Client: The target is the electron transfer flavoprotein alpha subunit C-terminal domain-containing protein from Micrococcales.

Target sequence: MLERVPHASDGRPSLADATIVVAGGRGLEGDLSPVRALADALGGAVGATRDIVEEGWIGHETMVGQTGTMIAPRLYVGAGISGAPHHRLGMQAAEVIVAINLDADAPIMEIADVAIVGDAAAVLTQVVDALAARRAH

Starting nanobody, numbered sequentially: QVQLQESGGGLVQAGGSLRLSCAASGSISPFVRMGWYRQAPGKLRELVAAIYKSGRAYYADSVKGRFTISRDNAKNTVYLQMNSLKAEDTAVYYCNAVRDGPYSSDNYWGQGTQVTVSS

In silico complex, binder last:
């Protein structure tokens, strides 16, 4: 059993090696499209919390945390993620942590370098549109 | 072959109301998210309102209290009730629907409907 085949079935960088990770959680209510869009715009990998992987919203290769992939990107963007201990242990080594959550008191907000209280899909969509506008110049 | 068809746009005086509708055809399953974006000439497209399959809604600050989004999952249709319209609301309004899967997302867009608010 050796042929190993790349785990990144989505064509993005491998989660373990990515310099940029954009991750989604239950707060996205099943809409991961803004996470995927921002990851593509930044050339990053997509991550996810264990609970949404277990719900089948996204594949197992995206799971960040002690029970998934331990990551240390230069940039981690977490959207709709509360920050369970096993998840935080898997990503807290990131150089810059951006967290977007409706709940200002979510544990991940406490370790974020930039914490944004807001609807994650709306915030990420605005960022993607702004990046596209800058590249059009 | 999912297609989105907007209706309900037009010309209205400031302070007036319009109701936009967007019906999705070609899919029997509800979308995880439906919503409305708008774009005025020379401006970035902006999210106006969105509604999830759960019924939770998001509104841009500029429209809170004036606009109401709703959806009928059985008809795959999203509505935007726009009250107390202002000149600043003038834009092309686009319907958006999202179906998401483990590896990719399908975003569907309507062709847009013009809303013009005269003062």
């Amino acid at each position: 059993m050796l042929e190993r085949v790349p785990h990144a079935s989505d064509g993005r960088p491998s989660l373990a090696d990515a310099t940029i990770v954009v991750a989604g959680g239950r707060g996205l209510e099943g809409d991961l499209s803004p996470v995927r869009a921002l990851a593509d715009a930044l050339g990053g990998a997509v991550g996810a919390t264990r609970d949404i992987v277990e719900e089948g919203w996204i594949g197992h290769e995206t799971m960040v945390g002690q029970t998934g992939t331990m990551i240390a990107p230069r940039l981690y963007v977490g959207a709709g993620i509360s920050g369970a201990p096993h998840h935080r242990l898997g990503m807290q080594a990131a150089e810059v942590i951006v967290a977007i959550n409706l709940d200002a008191d979510a544990p991940i907000m406490e370790i974020a370098d930039v914490a944004i209280v807001g609807d994650a899909a709306a915030v990420l969509t605005q960022v993607v549109d702004a990046l596209a506008a800058r590249r059009a110049h | 072959q999912v297609q989105l068809q907007e209706s309900g746009g037009g010309l209205v005086q400031a302070g007036g109301s319009l109701r936009l509708s967007c019906a999705a055809s070609g899919s029997i399953s509800p979308f995880v998210r439906m919503g409305w974006y708008r774009q005025a000439p020379g401006k970035l497209r902006e999210l106006v309102a969105a509604i999830y399959k759960s019924g939770r809604a998001y509104y841009a600050d500029s429209v809170k209290g004036r606009f109401t989004i709703s959806r009928d999952n059985a008809k795959n249709t999203v509505y935007l009730q726009m009250n107390s319209l202002k000149a600043e609301d003038t834009a092309v309004y686009y319907c958006n629907a999202v179906r998401d899967g483990p590896y990719s997302s399908d975003n569907y867009w309507g062709q847009g409907t013009q809303v013009t608010v005269s003062s």

Consultant: All structures and binding outcomes here are computed predictions, not measurements.

Client: What does Y58→H + V98→L + G101→P do in the binder? Y58 rests against target D119 and A122, V98 against D31, and G101's backbone hydrogen-bonds to target R36.

Consultant: That variant scores below the start, which remains the working design. No reliable pose emerges. Proline may restrict the CDR3 backbone, but these edits cannot be separated.

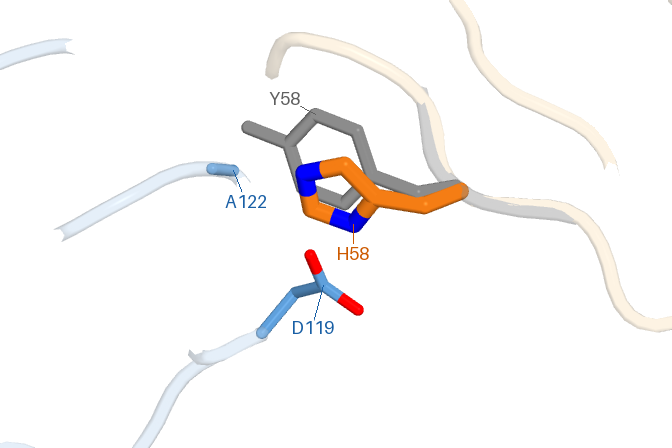
Y58→H overlaid on the earlier pose near D119 and A122, with the old side chain gray, the new orange and target residues blue. Here and below, any dashes link polar atoms that lie close in one sampled model; only those that persist from model to model count as bonds in the text.

Client: And A57→T? This CDR2 alanine has no steady target contact.

Consultant: It scores far above the start and becomes the working design. T57 makes no steady contact either. Elsewhere, binder Y37 and R45 gain hydrogen bonds to target T125 and Q126, and binder L44 meets D129, while binder D100 loses its bond to L32's backbone. The benefit seems indirect, perhaps from a shift in how the framework sits.

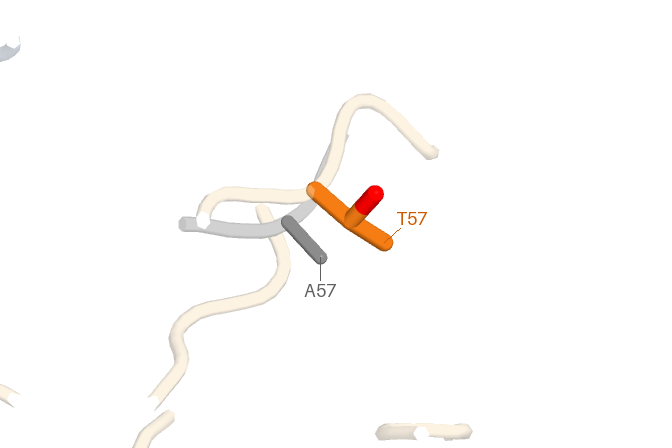
A57→T, with no target residue close enough to draw.

Client: What about R56→G + Y103→F + S105→L? R56 forms salt bridges with target E29 and D119. Y103's backbone hydrogen-bonds to target R36, and S105 to both S33 and R36.

Consultant: This falls far below the working design, with no dependable placement. Removing a positive charge beside two acids and a hydrogen-bonding serine could both contribute.

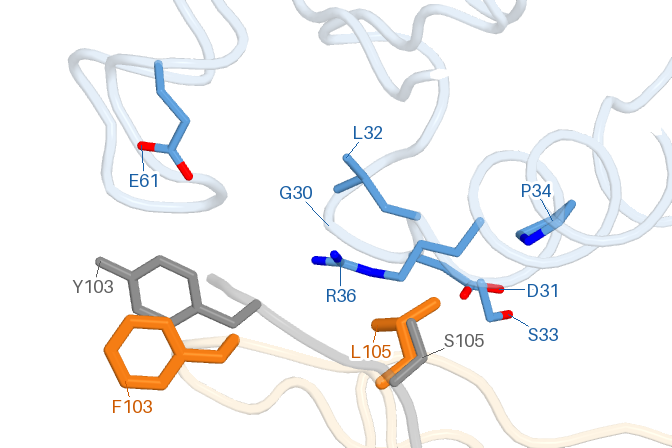
S105→L + Y103→F overlaid on the earlier pose near target S33, R36 and E61.

Client: How does V32→T fare? In CDR1, V32 lies against target G30 and D31.

Consultant: It scores far below the working design, and its pose is uncertain. Threonine swaps a methyl for a hydroxyl while keeping a similar shape, and the contacts don't explain so large a drop.

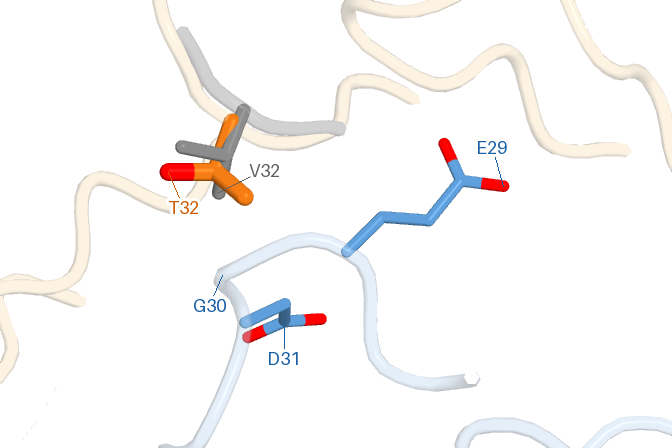
V32→T beside target E29, G30 and D31.

Client: Take V98→T + Y103→I + S105→T. V98 touches target D31, Y103's backbone bonds to R36, and S105 bonds to S33 and R36.

Consultant: The variant lands far below the working design, without a convincing complex. All the new side chains branch next to the backbone, which may distort CDR3.

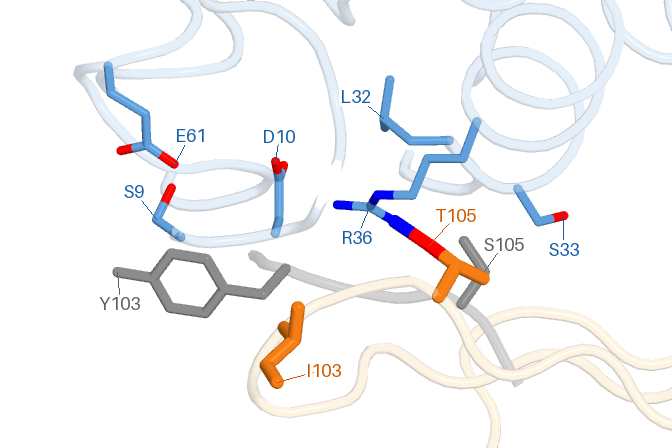
S105→T + Y103→I near target S33, R36 and E61.

Client: And Y52→W + S54→W + R56→A? All three original residues contact target E29, and Y52 and R56 also reach D119.

Consultant: That scores far below the working design too. The binder has no settled position, plausibly because the tryptophans crowd this acidic patch while alanine removes the complementary charge.

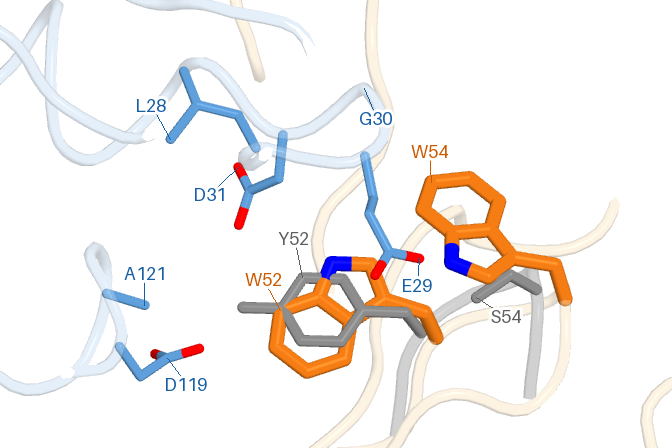
Y52→W + S54→W overlaid on the earlier pose near target E29 and D119.

Client: What of Y58→L + V98→K + S105→D? Y58 covers target D119 and A122, V98 meets D31, and S105 bonds to S33 and R36.

Consultant: It comes out far below the working design, with no trustworthy pose. The new charges look complementary to target D31 and R36, but may lack the room or geometry to pair.

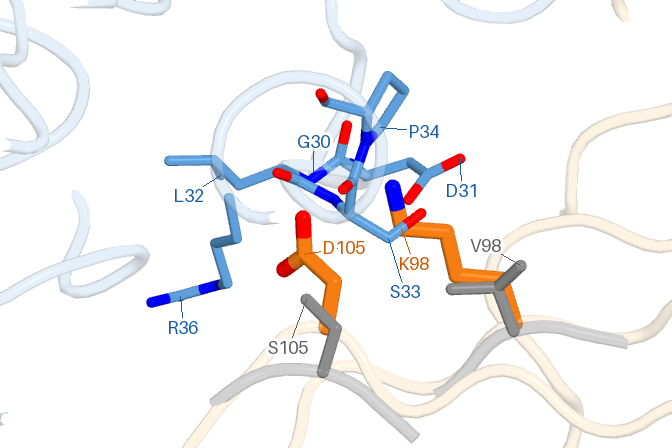
S105→D + V98→K overlaid on the earlier pose near target D31, S33 and R36.

Client: What happens with S104→G? S104 only grazes target R36.

Consultant: The score is below the working design's. G104 still grazes R36, and binder R56 gains a bond to target G27's backbone. However, binder Y37 loses its hydrogen bond to T125, and L44 leaves target D129 and A130. A looser CDR3 may disturb these framework contacts.

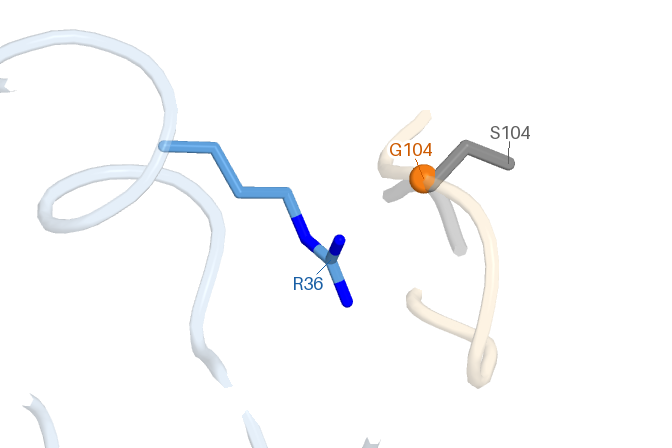
S104→G beside target R36.

Client: Consider V32→T + R56→K + G101→R. V32 touches target G30 and D31, R56 pairs with E29 and D119, and G101's backbone bonds to R36.

Consultant: This scores above the working design, so all three edits carry forward. T32 and R101 preserve the old contacts, while K56 pairs with E29 alone. Binder D100 meets target D31 and regains its L32 bond, and binder P102 reaches W57. Binder Y37 and Y103 lose their bonds to T125 and R36, and S105 eases away from target S33. Since V32→T alone scores poorly, its companions probably compensate, perhaps by reseating CDR3.

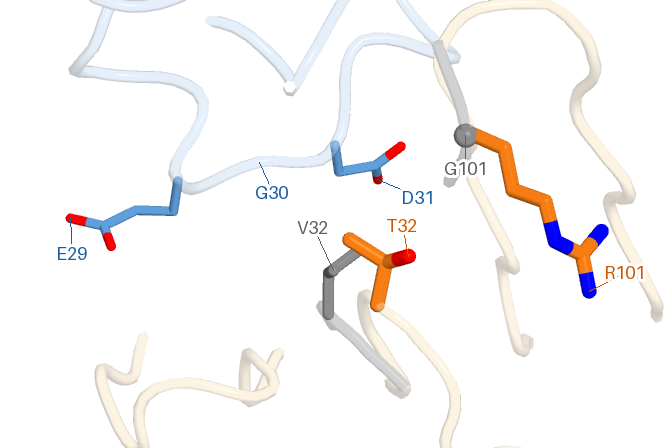
V32→T + G101→R with target E29, G30 and D31.

Client: How about S105→N? S105 now only brushes target S33 and R36.

Consultant: It drops far below the working design and has no reliable pose. Such faint contacts don't explain that, though the loop may need a very small residue here.

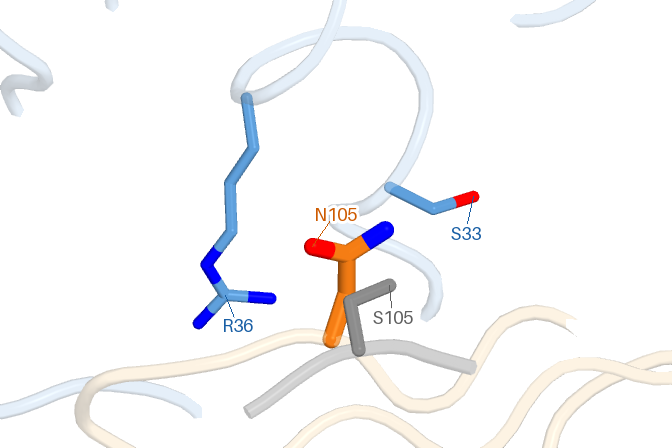
S105→N near target S33 and R36.

Client: And R33→K + Y52→P + Y58→H? R33 forms a salt bridge with target D31, Y52 leans on E29, and Y58 on D119 and A122.

Consultant: Far below the working design, with the placement unresolved. Losing both tyrosines, or constraining CDR2 with proline, could be responsible.

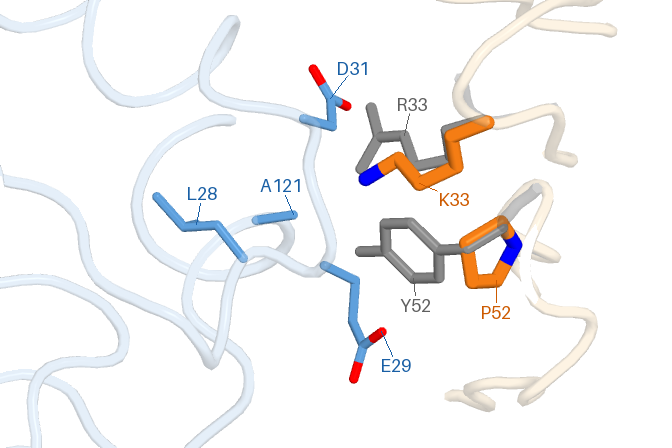
R33→K + Y52→P overlaid on the earlier pose near target E29 and D31.

Client: What does Y103→R do? Y103 now lies against target G59 and E61, hydrogen-bonding to the latter.

Consultant: It scores below the working design. R103 forms a salt bridge with E61, and binder S105 settles against target S33, but the tyrosine's packing is gone. The charge pair apparently cannot replace the ring's fit.

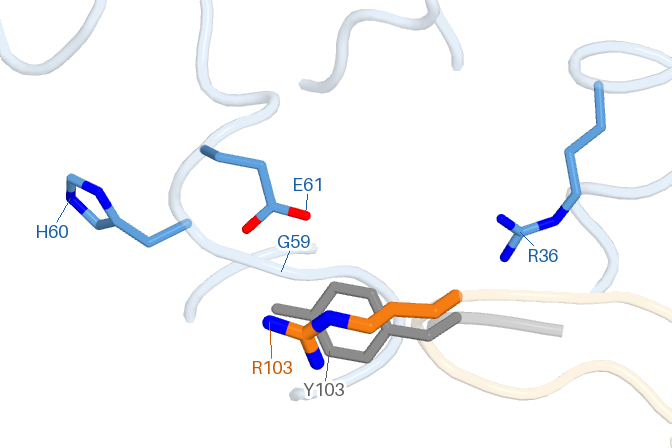
Y103→R near target G59, H60 and E61.

Client: What about R33→K + K53→R + R99→L? R33 pairs with target D31, while K53 and R99 have no steady target contacts.

Consultant: The variant scores above the working design and replaces it. K33 keeps the packing and salt bridge with D31, R53 and L99 still lack steady contacts, and binder L44 adds target Q126. The gain may come from loop shape, but no single edit can be credited.

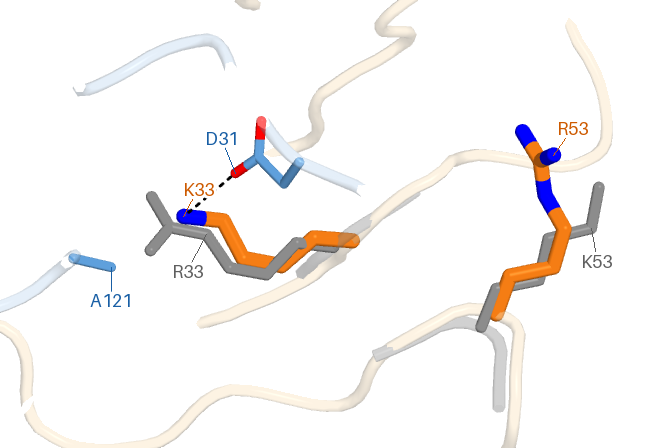
R33→K + K53→R with target D31 and A121.

Client: And Y52→L? The tyrosine rests on target E29.

Consultant: That puts it far below the working design, with no credible pose. As this edit stands alone, it suggests that leucine cannot substitute for tyrosine's flat ring or hydroxyl against this loop.

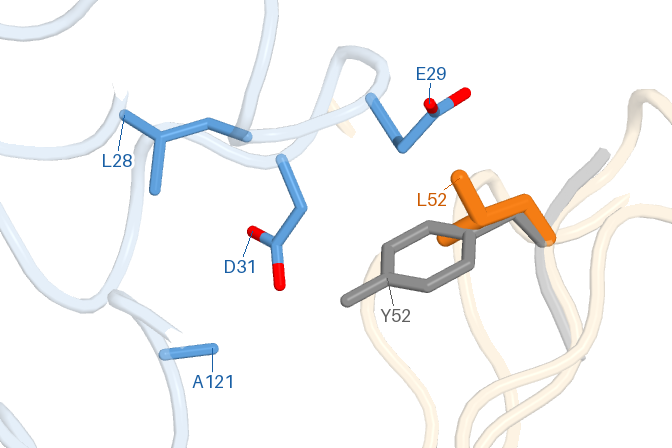
Y52→L overlaid on the earlier pose near target L28, E29 and D31.

Client: Take T32→S + D100→E + Y103→V. T32 touches target G30 and D31, and Y103 touches G59 and E61. D100 sits against target D31 and L32, bonds to the L32 and S33 backbones, and pairs with R36.

Consultant: It scores far below the working design. S32 only skims target E29 and G30. E100 keeps L32 and R36 but loses the S33 bond and D31 packing. V103 trades the ring's contacts for a backbone bond to R36, which binder S105 also bonds, and binder P102 leaves W57. Lost packing probably outweighs the added bonds.

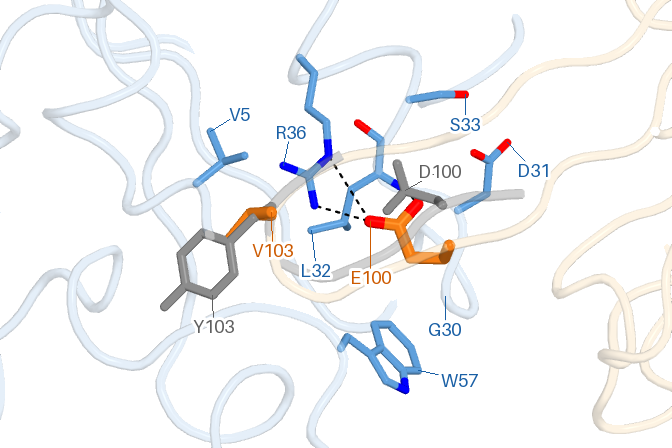
D100→E + Y103→V near target D31, L32, S33, R36 and W57.

Client: How does Y52→W + V98→S + Y103→D fare? Y52 contacts target E29, V98 meets D31, and Y103 meets G59 and E61.

Consultant: The result is far below the working design, and the pose is uncertain. Aspartate may repel target E61, though either other edit could also disrupt packing.

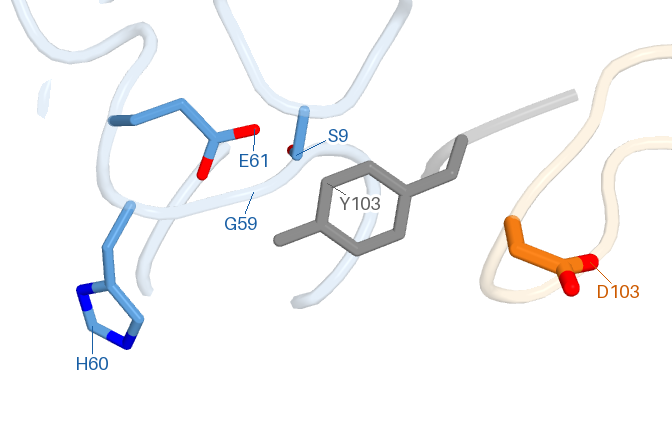
Y103→D overlaid on the earlier pose near target G59, H60 and E61.

Client: Which design is best overall?

Consultant: The one carrying V32→T + R33→K + K53→R + R56→K + A57→T + R99→L + G101→R. It scores far above the start, with a confidently predicted interface.

Its sequence: QVQLQESGGGLVQAGGSLRLSCAASGSISPFTKMGWYRQAPGKLRELVAAIYRSGKTYYADSVKGRFTISRDNAKNTVYLQMNSLKAEDTAVYYCNAVLDRPYSSDNYWGQGTQVTVSS

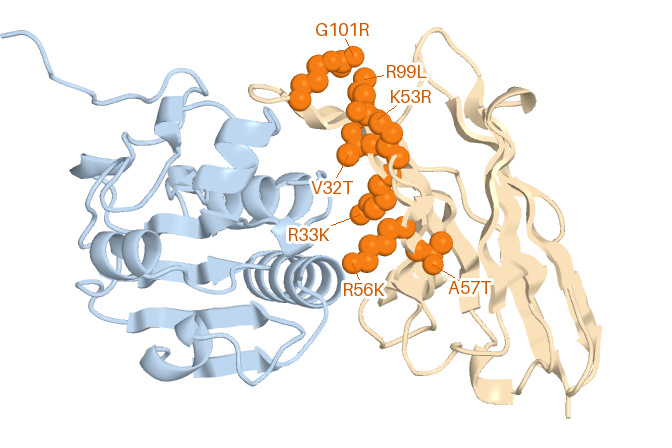
The final complex, with the target pale blue, the binder pale orange and side chains that differ from the start as orange spheres.

Client: What does this target want from a binder?

Consultant: The predictions favor positive side chains at binder positions 33 and 56, facing target D31 and E29, and aspartate at 100, reaching target R36 and the L32 and S33 backbones. They favor tyrosines at 52 and 103, against target E29 and the G59 and E61 patch. Binder Y58 and V98 supply further packing, although neither is edited alone, and P102 covers target W57 and I58.

Framework residues Y37, L44, R45 and L47 line the target helix from A122 to A130, and threonine at binder position 57 appears to help indirectly. The predictions disfavor replacing the interface tyrosines, putting glycine at binder position 104, or enlarging the serine at 105.